# Reshaping a minibinder against a stress-response barrel protein

The target is a stress-response A/B barrel domain-containing protein from Roseivirga: MTGCQANVSDNAATVVSVSEEKRLENPFVHTAYFWFKESATTQQIEDFKESAKRLAEIETVKFFHAGEPAPTTREVIENTYDYAVVFHFKDLEAQEFYQKAPLHIQMIEDHSEIWERVMVTDISNN

The starting design is a minibinder of 64 residues: NEEIDKILKAALREYIERYENGEVSDEDSFSEIFELIEKFAKENGLSEEEVNELYEYVYMPLQV

Structure prediction before any mutation:
């Protein structure tokens, strides 16, 4: 129970909170990994992260998570990126809506200058 | 390059305005962005090769 508000138990309120939105059973999963230029300032990086988090406001985004690499070190782990964002969409059409949305285009215009490298993966919704 | 950055920003802002006004087709949004980039680049005297370099610059970020 990731959203555990155990003490609300009071329980009915916690359960209602958890049920506000259901995750898609078979999402299209769009993930972007960012490596920042050495010249990027702390302020530029924080401004990018804030702008990237606002992408969750695009109406076809059904789930959003973002963060830095976890402190894991197994040889097969890609942990050299600086930041990653994960989106769930209903299907490819919904992801394509996101690609064209003004918030997405604005984020690119405002912040792509600090990206040294980007890598994207897409998992099909089947 | 500060001049190229201004051209890109102008093109993307015009795209956003058209999108918000319902003037952009759902099927052709990337085409319209590239057409606007070409328009503003030529208006600022960029050669066709410089326009191509600008395309290469924005193509990858737009795919994020």
């Amino acid at each position: 129970m990731t959203g555990c508000q155990a003490n609300v138990s009071d329980n009915a309120a916690t359960v209602v909170s958890v049920s506000e939105e259901k995750r898609l059973e078979n999402p299209f999963v769009h993930t972007a990994y960012f490596w920042f230029k050495e010249s990027a300032t702390t302020q530029q990086i924080e401004d990018f992260k804030e702008s990237a988090k606002r992408l969750a406001e695009i109406e076809t985004v059904k789930f959003f998570h973002a963060g830095e690499p976890a402190p894991t070190t197994r040889e097969v782990i890609e942990n050299t990126y600086d930041y990653a964002v994960v989106f769930h969409f209903k299907d490819l059409e919904a992801q394509e809506f996101y690609q064209k949305a003004p918030l997405h285009i604005q984020m690119i215009e405002d912040h792509s200058e600090i990206w040294e490298r980007v890598m994207v993966t897409d998992i099909s919704n089947n | 390059n500060e001049e190229i950055d201004k051209i890109l920003k102008a093109a993307l802002r015009e795209y956003i305005e058209r999108y918000e006004n319902g003037e952009v087709s759902d099927e052709d949004s990337f085409s319209e962005i590239f057409e606007l980039i070409e328009k503003f680049a030529k208006e600022n005297g960029l050669s066709e090769e410089e326009v191509n370099e600008l395309y290469e610059y924005v193509y990858m970020p737009l795919q994020v």

The site spans a helical stretch of the target, roughly Phe97 to Glu113, and a neighboring patch that includes Trp115, Val118 and the target's Phe34. The binder's first helix lies against Pro102, Ile105 and Glu109, its second meets Lys100, and its last residue, Val64, reaches the patch.

Every structure and binding effect here comes from computation, not experiment. Each step makes one or more swaps in the template, the best binder so far, and is compared with it. Residues numbered above 64 belong to the target, and the rest belong to the binder unless marked otherwise.

## Methionine 60 to glutamine

The variant ranks about the same, so the template stays. Met60 has no steady contact with the target and glutamine only grazes Val118, so little is traded in making this side chain polar.

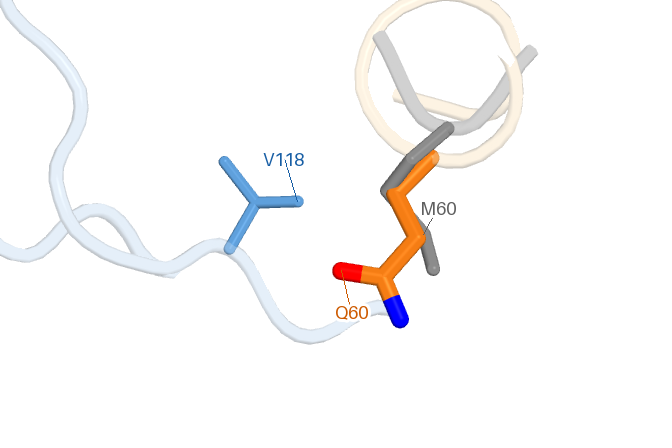
Methionine 60 to glutamine beside Val118, with the old side chain in gray, the new one in orange and target residues in blue. Throughout, dashed lines are the polar contacts of just the one model drawn; some don't hold up in repeat predictions, and the text doesn't count them.

## Valine 64 to alanine

Predicted binding is essentially unchanged, and valine stays. Alanine gives up Val118 but still rests against Trp115 and the target's Phe34, while its backbone keeps a hydrogen bond to His104 and adds one to Tyr98. The valine's extra bulk seems dispensable.

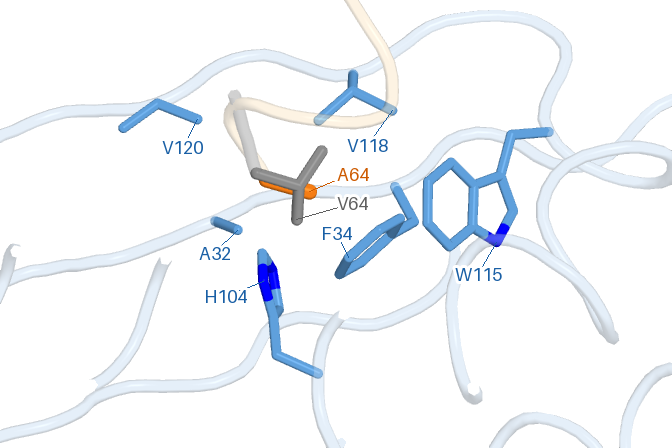
Valine 64 to alanine among the target's Phe34, His104, Trp115 and Val118.

## Leucine 12 to glutamine, arginine 13 to methionine, tyrosine 57 to glutamate, leucine 62 to histidine

This set ranks level with the template and is not kept. Position 12 trades Ile105 for Gln106, Arg13's salt bridge to Glu109 disappears, and position 57 still has no steady partner. His62 holds on to Ile108 but drops a backbone hydrogen bond to Gln99. New contacts from Tyr15 and Val64 may offset the losses.

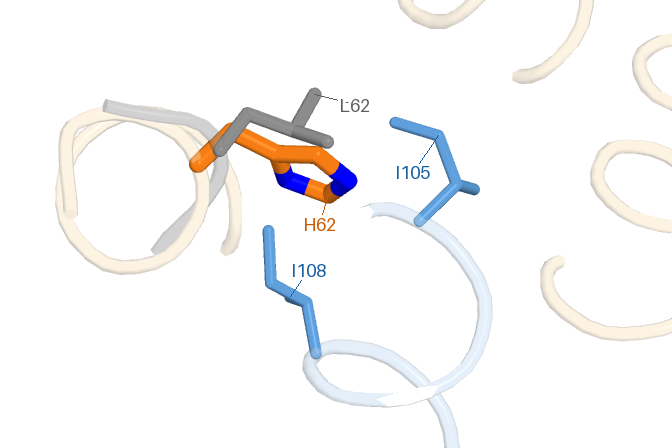
Leucine 62 to histidine near Ile105 and Ile108.

## Glutamate 20 to arginine

Reversing this charge makes no real difference to the ranking, and the template stands. Glu20 only brushes Pro102 and arginine finds no lasting contact, as suits a position at the edge of the interface.

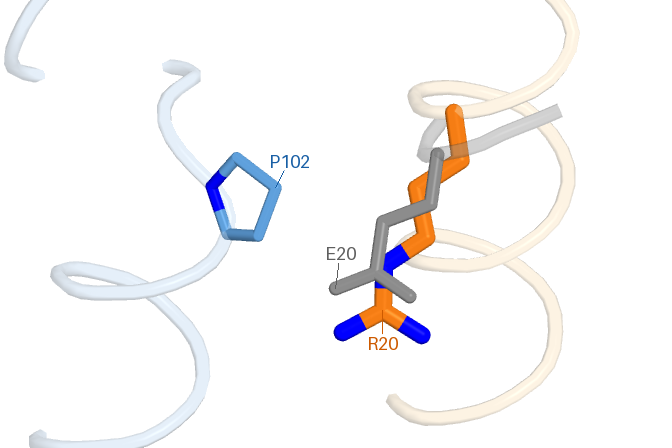
Glutamate 20 to arginine near Pro102.

## Lysine 9 to histidine, leucine 12 to valine, isoleucine 16 to tyrosine, phenylalanine 30 to leucine

Predicted binding is weaker, and the swaps are dropped. The variant has no reliable placement, so only the old contacts offer clues. Lys9, Leu12 and Ile16 all lie against the target's helical stretch, and a tyrosine may be too large for Ile16's place among Pro102, Ile105 and Gln106.

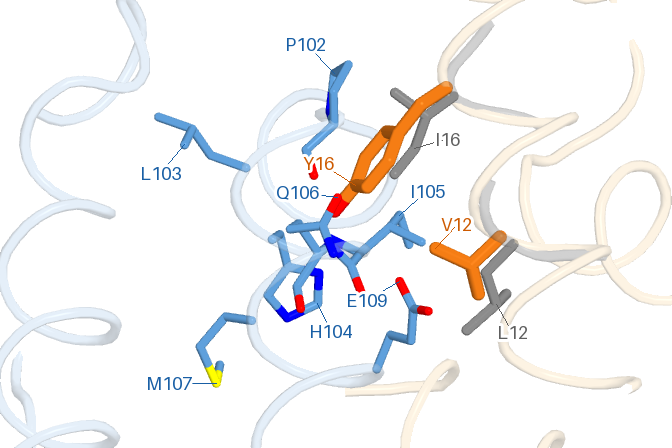
Isoleucine 16 to tyrosine and leucine 12 to valine by Pro102, Ile105 and Glu109, with the variant overlaid on the template's pose.

## Isoleucine 16 to tyrosine, glutamine 63 to asparagine, valine 64 to tryptophan

This trio ranks worse, again with an uncertain pose. Tyr16 recurs, but tryptophan could also crowd the hydrophobic patch that holds Val64. Gln63 makes only glancing contact to begin with. The effects cannot be separated, and none of the swaps is kept.

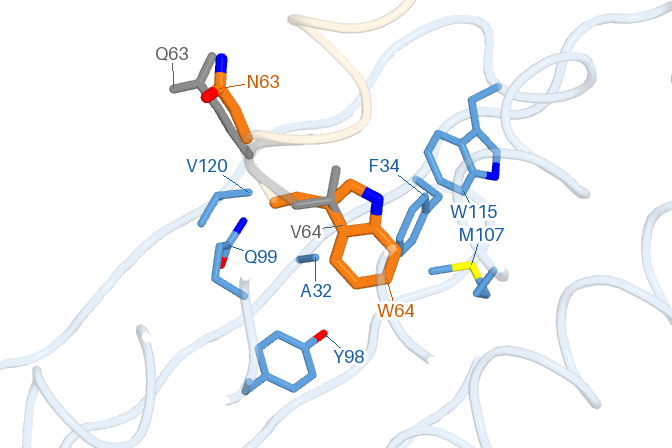
Valine 64 to tryptophan and glutamine 63 to asparagine near the target's Phe34, Gln99 and Trp115.

## Isoleucine 16 to leucine, aspartate 26 to glutamine, proline 61 to alanine

Predicted binding is far stronger, and this becomes the template. Leu16 keeps isoleucine's partners. Where Asp26 just skims Lys100, the longer, neutral Gln26 hydrogen-bonds to the Phe97 backbone and lies against Phe97, Lys100, Ala101 and Pro102. Ala61 touches the target less than proline does, though it may suit a helix better.

Elsewhere, Glu27 gains a salt bridge to Lys100, and Lys9 a hydrogen bond to the Glu109 backbone. Gln26 is the most visible change, but the gain belongs to the set.

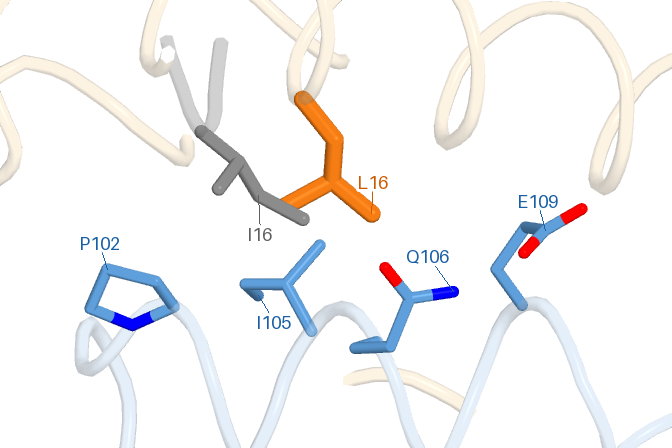
Isoleucine 16 to leucine against Pro102, Ile105, Gln106 and Glu109.

## Glutamate 27 to alanine, isoleucine 33 to phenylalanine, tyrosine 57 to methionine, valine 64 to isoleucine

The design ranks worse and is set aside. Ala27 cannot pair with Lys100, and Met57 loses the hydrogen bond that Tyr57 makes to the Ser112 backbone in this template. Phe33 adds contact with Pro102, but the whole binder shifts. Ile64 loses Val118, the target's Phe34 and most of its backbone hydrogen bonds, suggesting little room for a larger final residue.

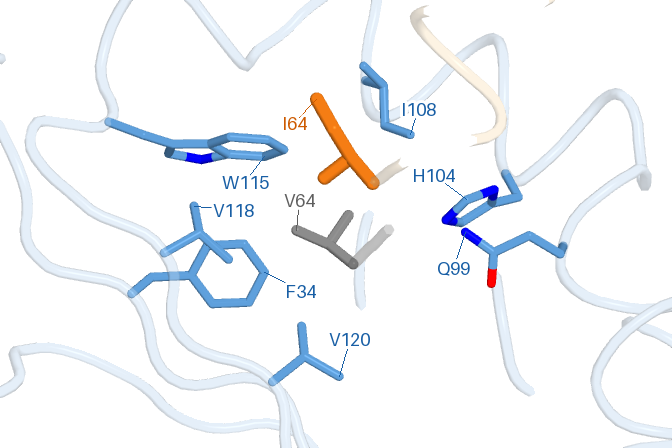
Valine 64 to isoleucine near the target's Phe34, Ile108, Trp115 and Val118.

## Serine 29 to alanine, phenylalanine 30 to histidine, valine 64 to alanine

These swaps leave predicted binding far weaker, with no dependable pose, and are discarded. Ala64 was harmless alone in the starting design, which points tentatively to the second helix. Phe30 rests on Gln99 in the template, and a more polar histidine may replace it poorly.

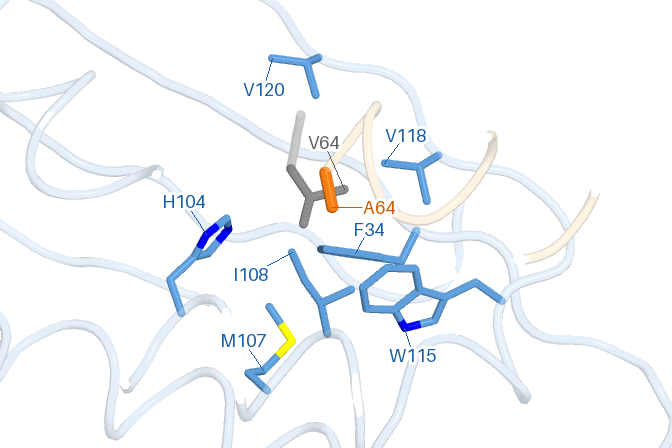
Valine 64 to alanine beside the target's Phe34, His104, Ile108 and Trp115.

## Aspartate 5 to tyrosine, glutamine 26 to leucine, alanine 61 to methionine, glutamine 63 to tyrosine

The variant ranks far worse and cannot be placed with confidence, so the template holds. Tyr5 cannot reproduce Asp5's salt bridge to the target's Lys37, nor can leucine make Gln26's side-chain hydrogen bond. Positions 61 and 63 also gain bulk near the target. Any of these could contribute.

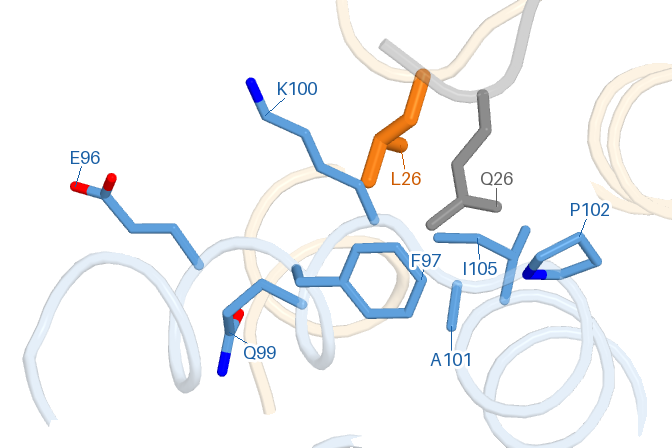
Glutamine 26 to leucine near Phe97, Lys100 and Pro102, with the variant overlaid on the template's pose.

## Lysine 9 to alanine, tyrosine 19 to tryptophan, glutamate 27 to aspartate

Much weaker predicted binding rules this set out. Trp19 spreads from Pro102 onto Phe97, Lys100 and Ala101, Asp27 keeps the salt bridge, and Ala9 meets Glu109 through its backbone alone. However, Leu12 loses Ile108, Leu16 loses Ile105, Arg13 loses its salt bridge, and Asp28 approaches the like-charged Glu96. Extra contact in one spot seems to come at the expense of the first helix's fit.

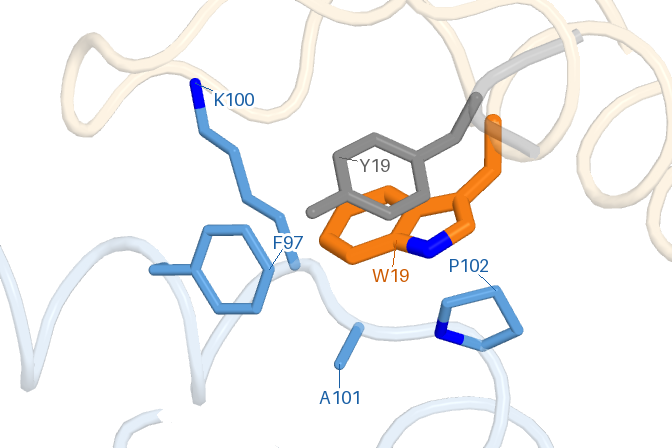
Tyrosine 19 to tryptophan by Phe97, Lys100, Ala101 and Pro102, with the template overlaid on the new pose.

## Tyrosine 19 to glutamine

On its own, this swap ranks far worse, and tyrosine stays. Glutamine gains a hydrogen bond to the Lys100 backbone but gives up the ring's contact with Pro102. Gln26 also comes away from Phe97, Ala101 and Pro102. Aromatic rings stack well on proline, and this one probably helps seat Gln26 too.

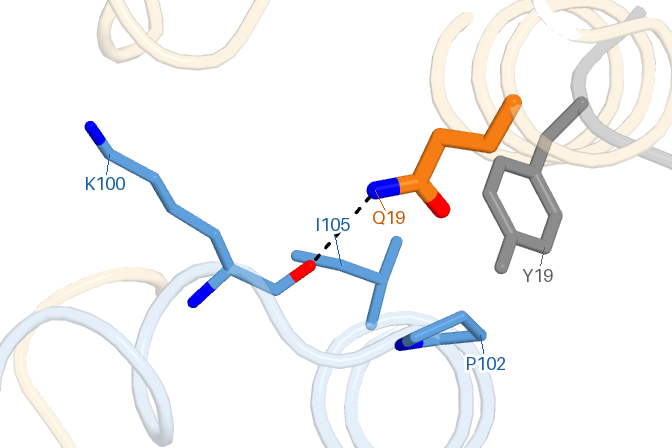
Tyrosine 19 to glutamine near Lys100, Pro102 and Ile105.

## Leucine 16 to methionine, glutamate 27 to tyrosine, phenylalanine 30 to serine, glutamine 63 to arginine

Predicted binding falls sharply, no trustworthy pose emerges, and the template is retained. The swaps remove the acid that pairs with Lys100 and the ring that rests on Gln99, while altering the side chain against Ile105. Phe30 has now been replaced in several poorly ranked variants, though never alone.

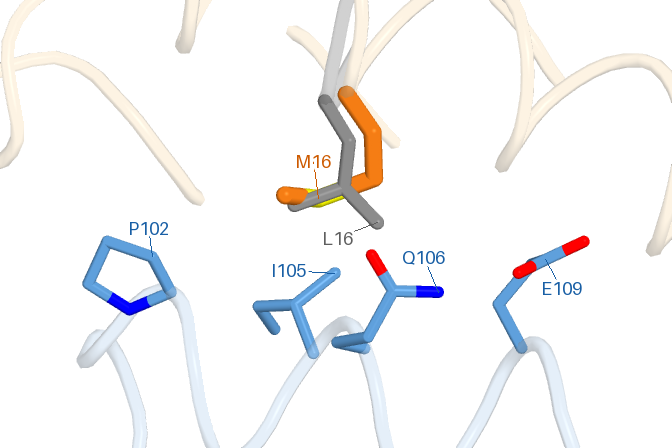
Leucine 16 to methionine by Pro102, Ile105 and Gln106, with the variant overlaid on the template's pose.

## Methionine 60 to glutamine, in the current template

This time the swap ranks better and is carried forward. The contacts do not explain why: glutamine touches Val118 more lightly than methionine now does, and Val64 loses its hydrogen bond to His104. A swap that is neutral in one background can count in another.

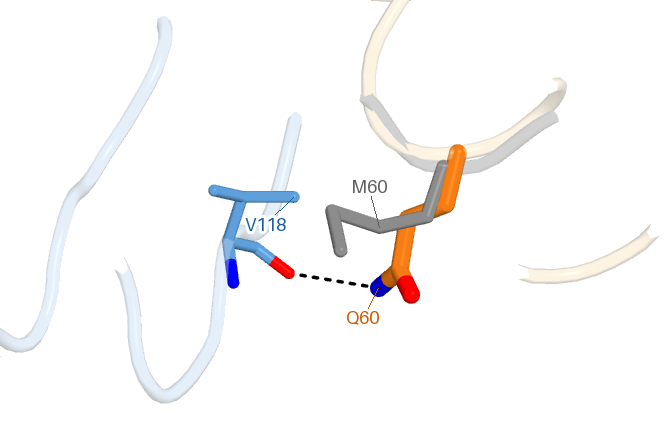
Methionine 60 to glutamine next to Val118.

## Leucine 12 to phenylalanine, glutamine 26 to glutamate, serine 29 to threonine, valine 64 to isoleucine

The combination ranks far worse, its placement is uncertain, and it is dropped. Phe12 and Ile64 add bulk where the template already fits closely, and Thr29 adds a little near Lys100. Glutamate resembles Gln26 in shape but cannot donate a hydrogen bond to the Phe97 backbone. No single cause is isolated.

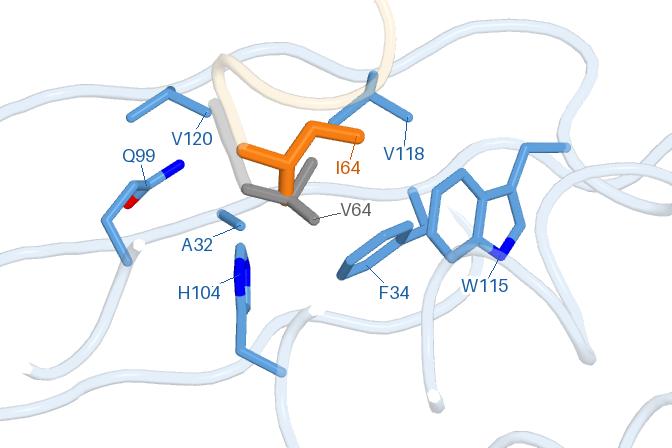
Valine 64 to isoleucine among the target's Phe34, His104, Trp115 and Val118.

## Glutamine 63 to asparagine

Predicted binding is stronger, giving a new template. Gln63's backbone hydrogen bond to Gln99 passes to Leu62, while Asn63 only brushes Gln99, Val120 and the target's His30. The shorter side chain may let the end of the chain settle, though the contacts offer little evidence.

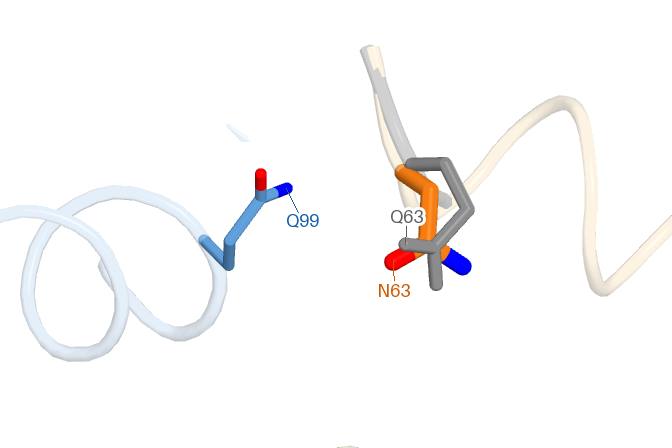
Glutamine 63 to asparagine beside Gln99.

## Glutamine 26 to isoleucine

Isoleucine ranks worse, so glutamine remains. The hydrogen bond to Phe97 vanishes, and only the contact with Lys100 survives. This single swap suggests that the position needs both reach and a hydrogen-bond donor, which fits the leucine and glutamate variants too.

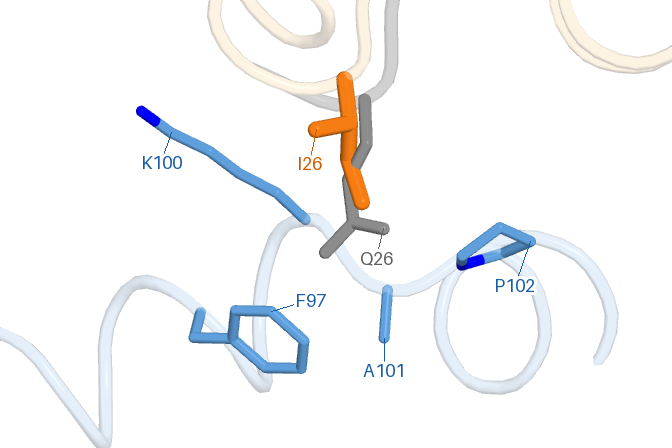
Glutamine 26 to isoleucine near Phe97, Lys100, Ala101 and Pro102.

## Leucine 12 to alanine, asparagine 21 to arginine, tyrosine 57 to phenylalanine, valine 64 to alanine

Together these rank better and are all kept. Ala12 retains only Glu109, while Leu8 picks up Ile108. Position 21 stays clear of the target. Phe57 exchanges tyrosine's hydrogen bond for packing against Ser112 and Trp115. Ala64 gives up Ile108 and Val118, but its backbone adds hydrogen bonds to Gln99 and the target's His30. Smaller side chains may allow a closer fit, though no swap can claim the gain alone.

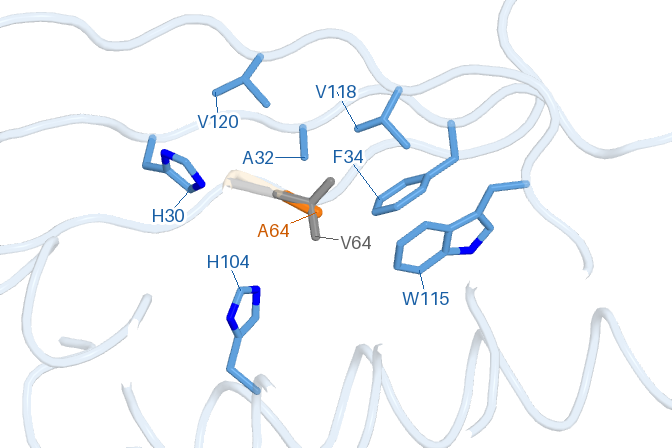
Valine 64 to alanine among the target's His30, Phe34, His104 and Trp115.

## What this target wants from a binder

That last template is the best design overall, ranking far better than the start with a confidently predicted interface: NEEIDKILKAAAREYLERYERGEVSQEDSFSEIFELIEKFAKENGLSEEEVNELYEFVYQALNA

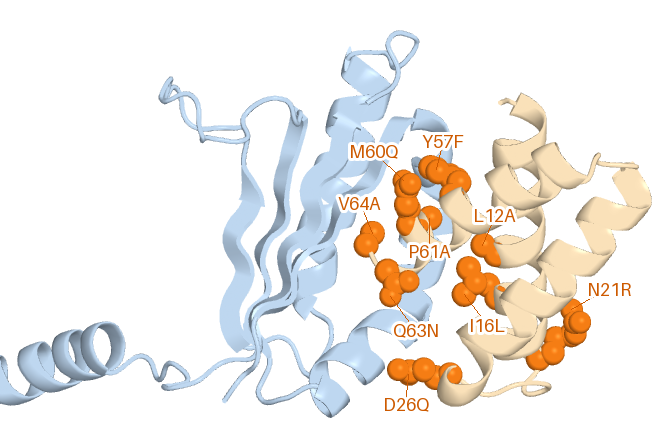
The final complex, with the target in pale blue, the binder in pale orange and side chains that differ from the start as orange spheres.

The clearest preferences in the predictions lie around Phe97 to Pro102: tyrosine at binder position 19 to cover the proline, and glutamine at 26 to reach the Phe97 backbone. Evidence from combined swaps also favors leucine at 16 against Ile105, an acid at 27 facing Lys100, and phenylalanine at 30 on Gln99.

Toward Trp115, the predictions favor an aromatic ring at 57, glutamine at 60, asparagine at 63, and small residues at 61 and 64, with the last residue's backbone free to hydrogen-bond into the site.

They argue against replacing Tyr19's ring with a polar chain or making position 26 hydrophobic. Less certainly, they discourage aromatic bulk at 12 or 16, tryptophan at 19, and anything larger than valine at 64.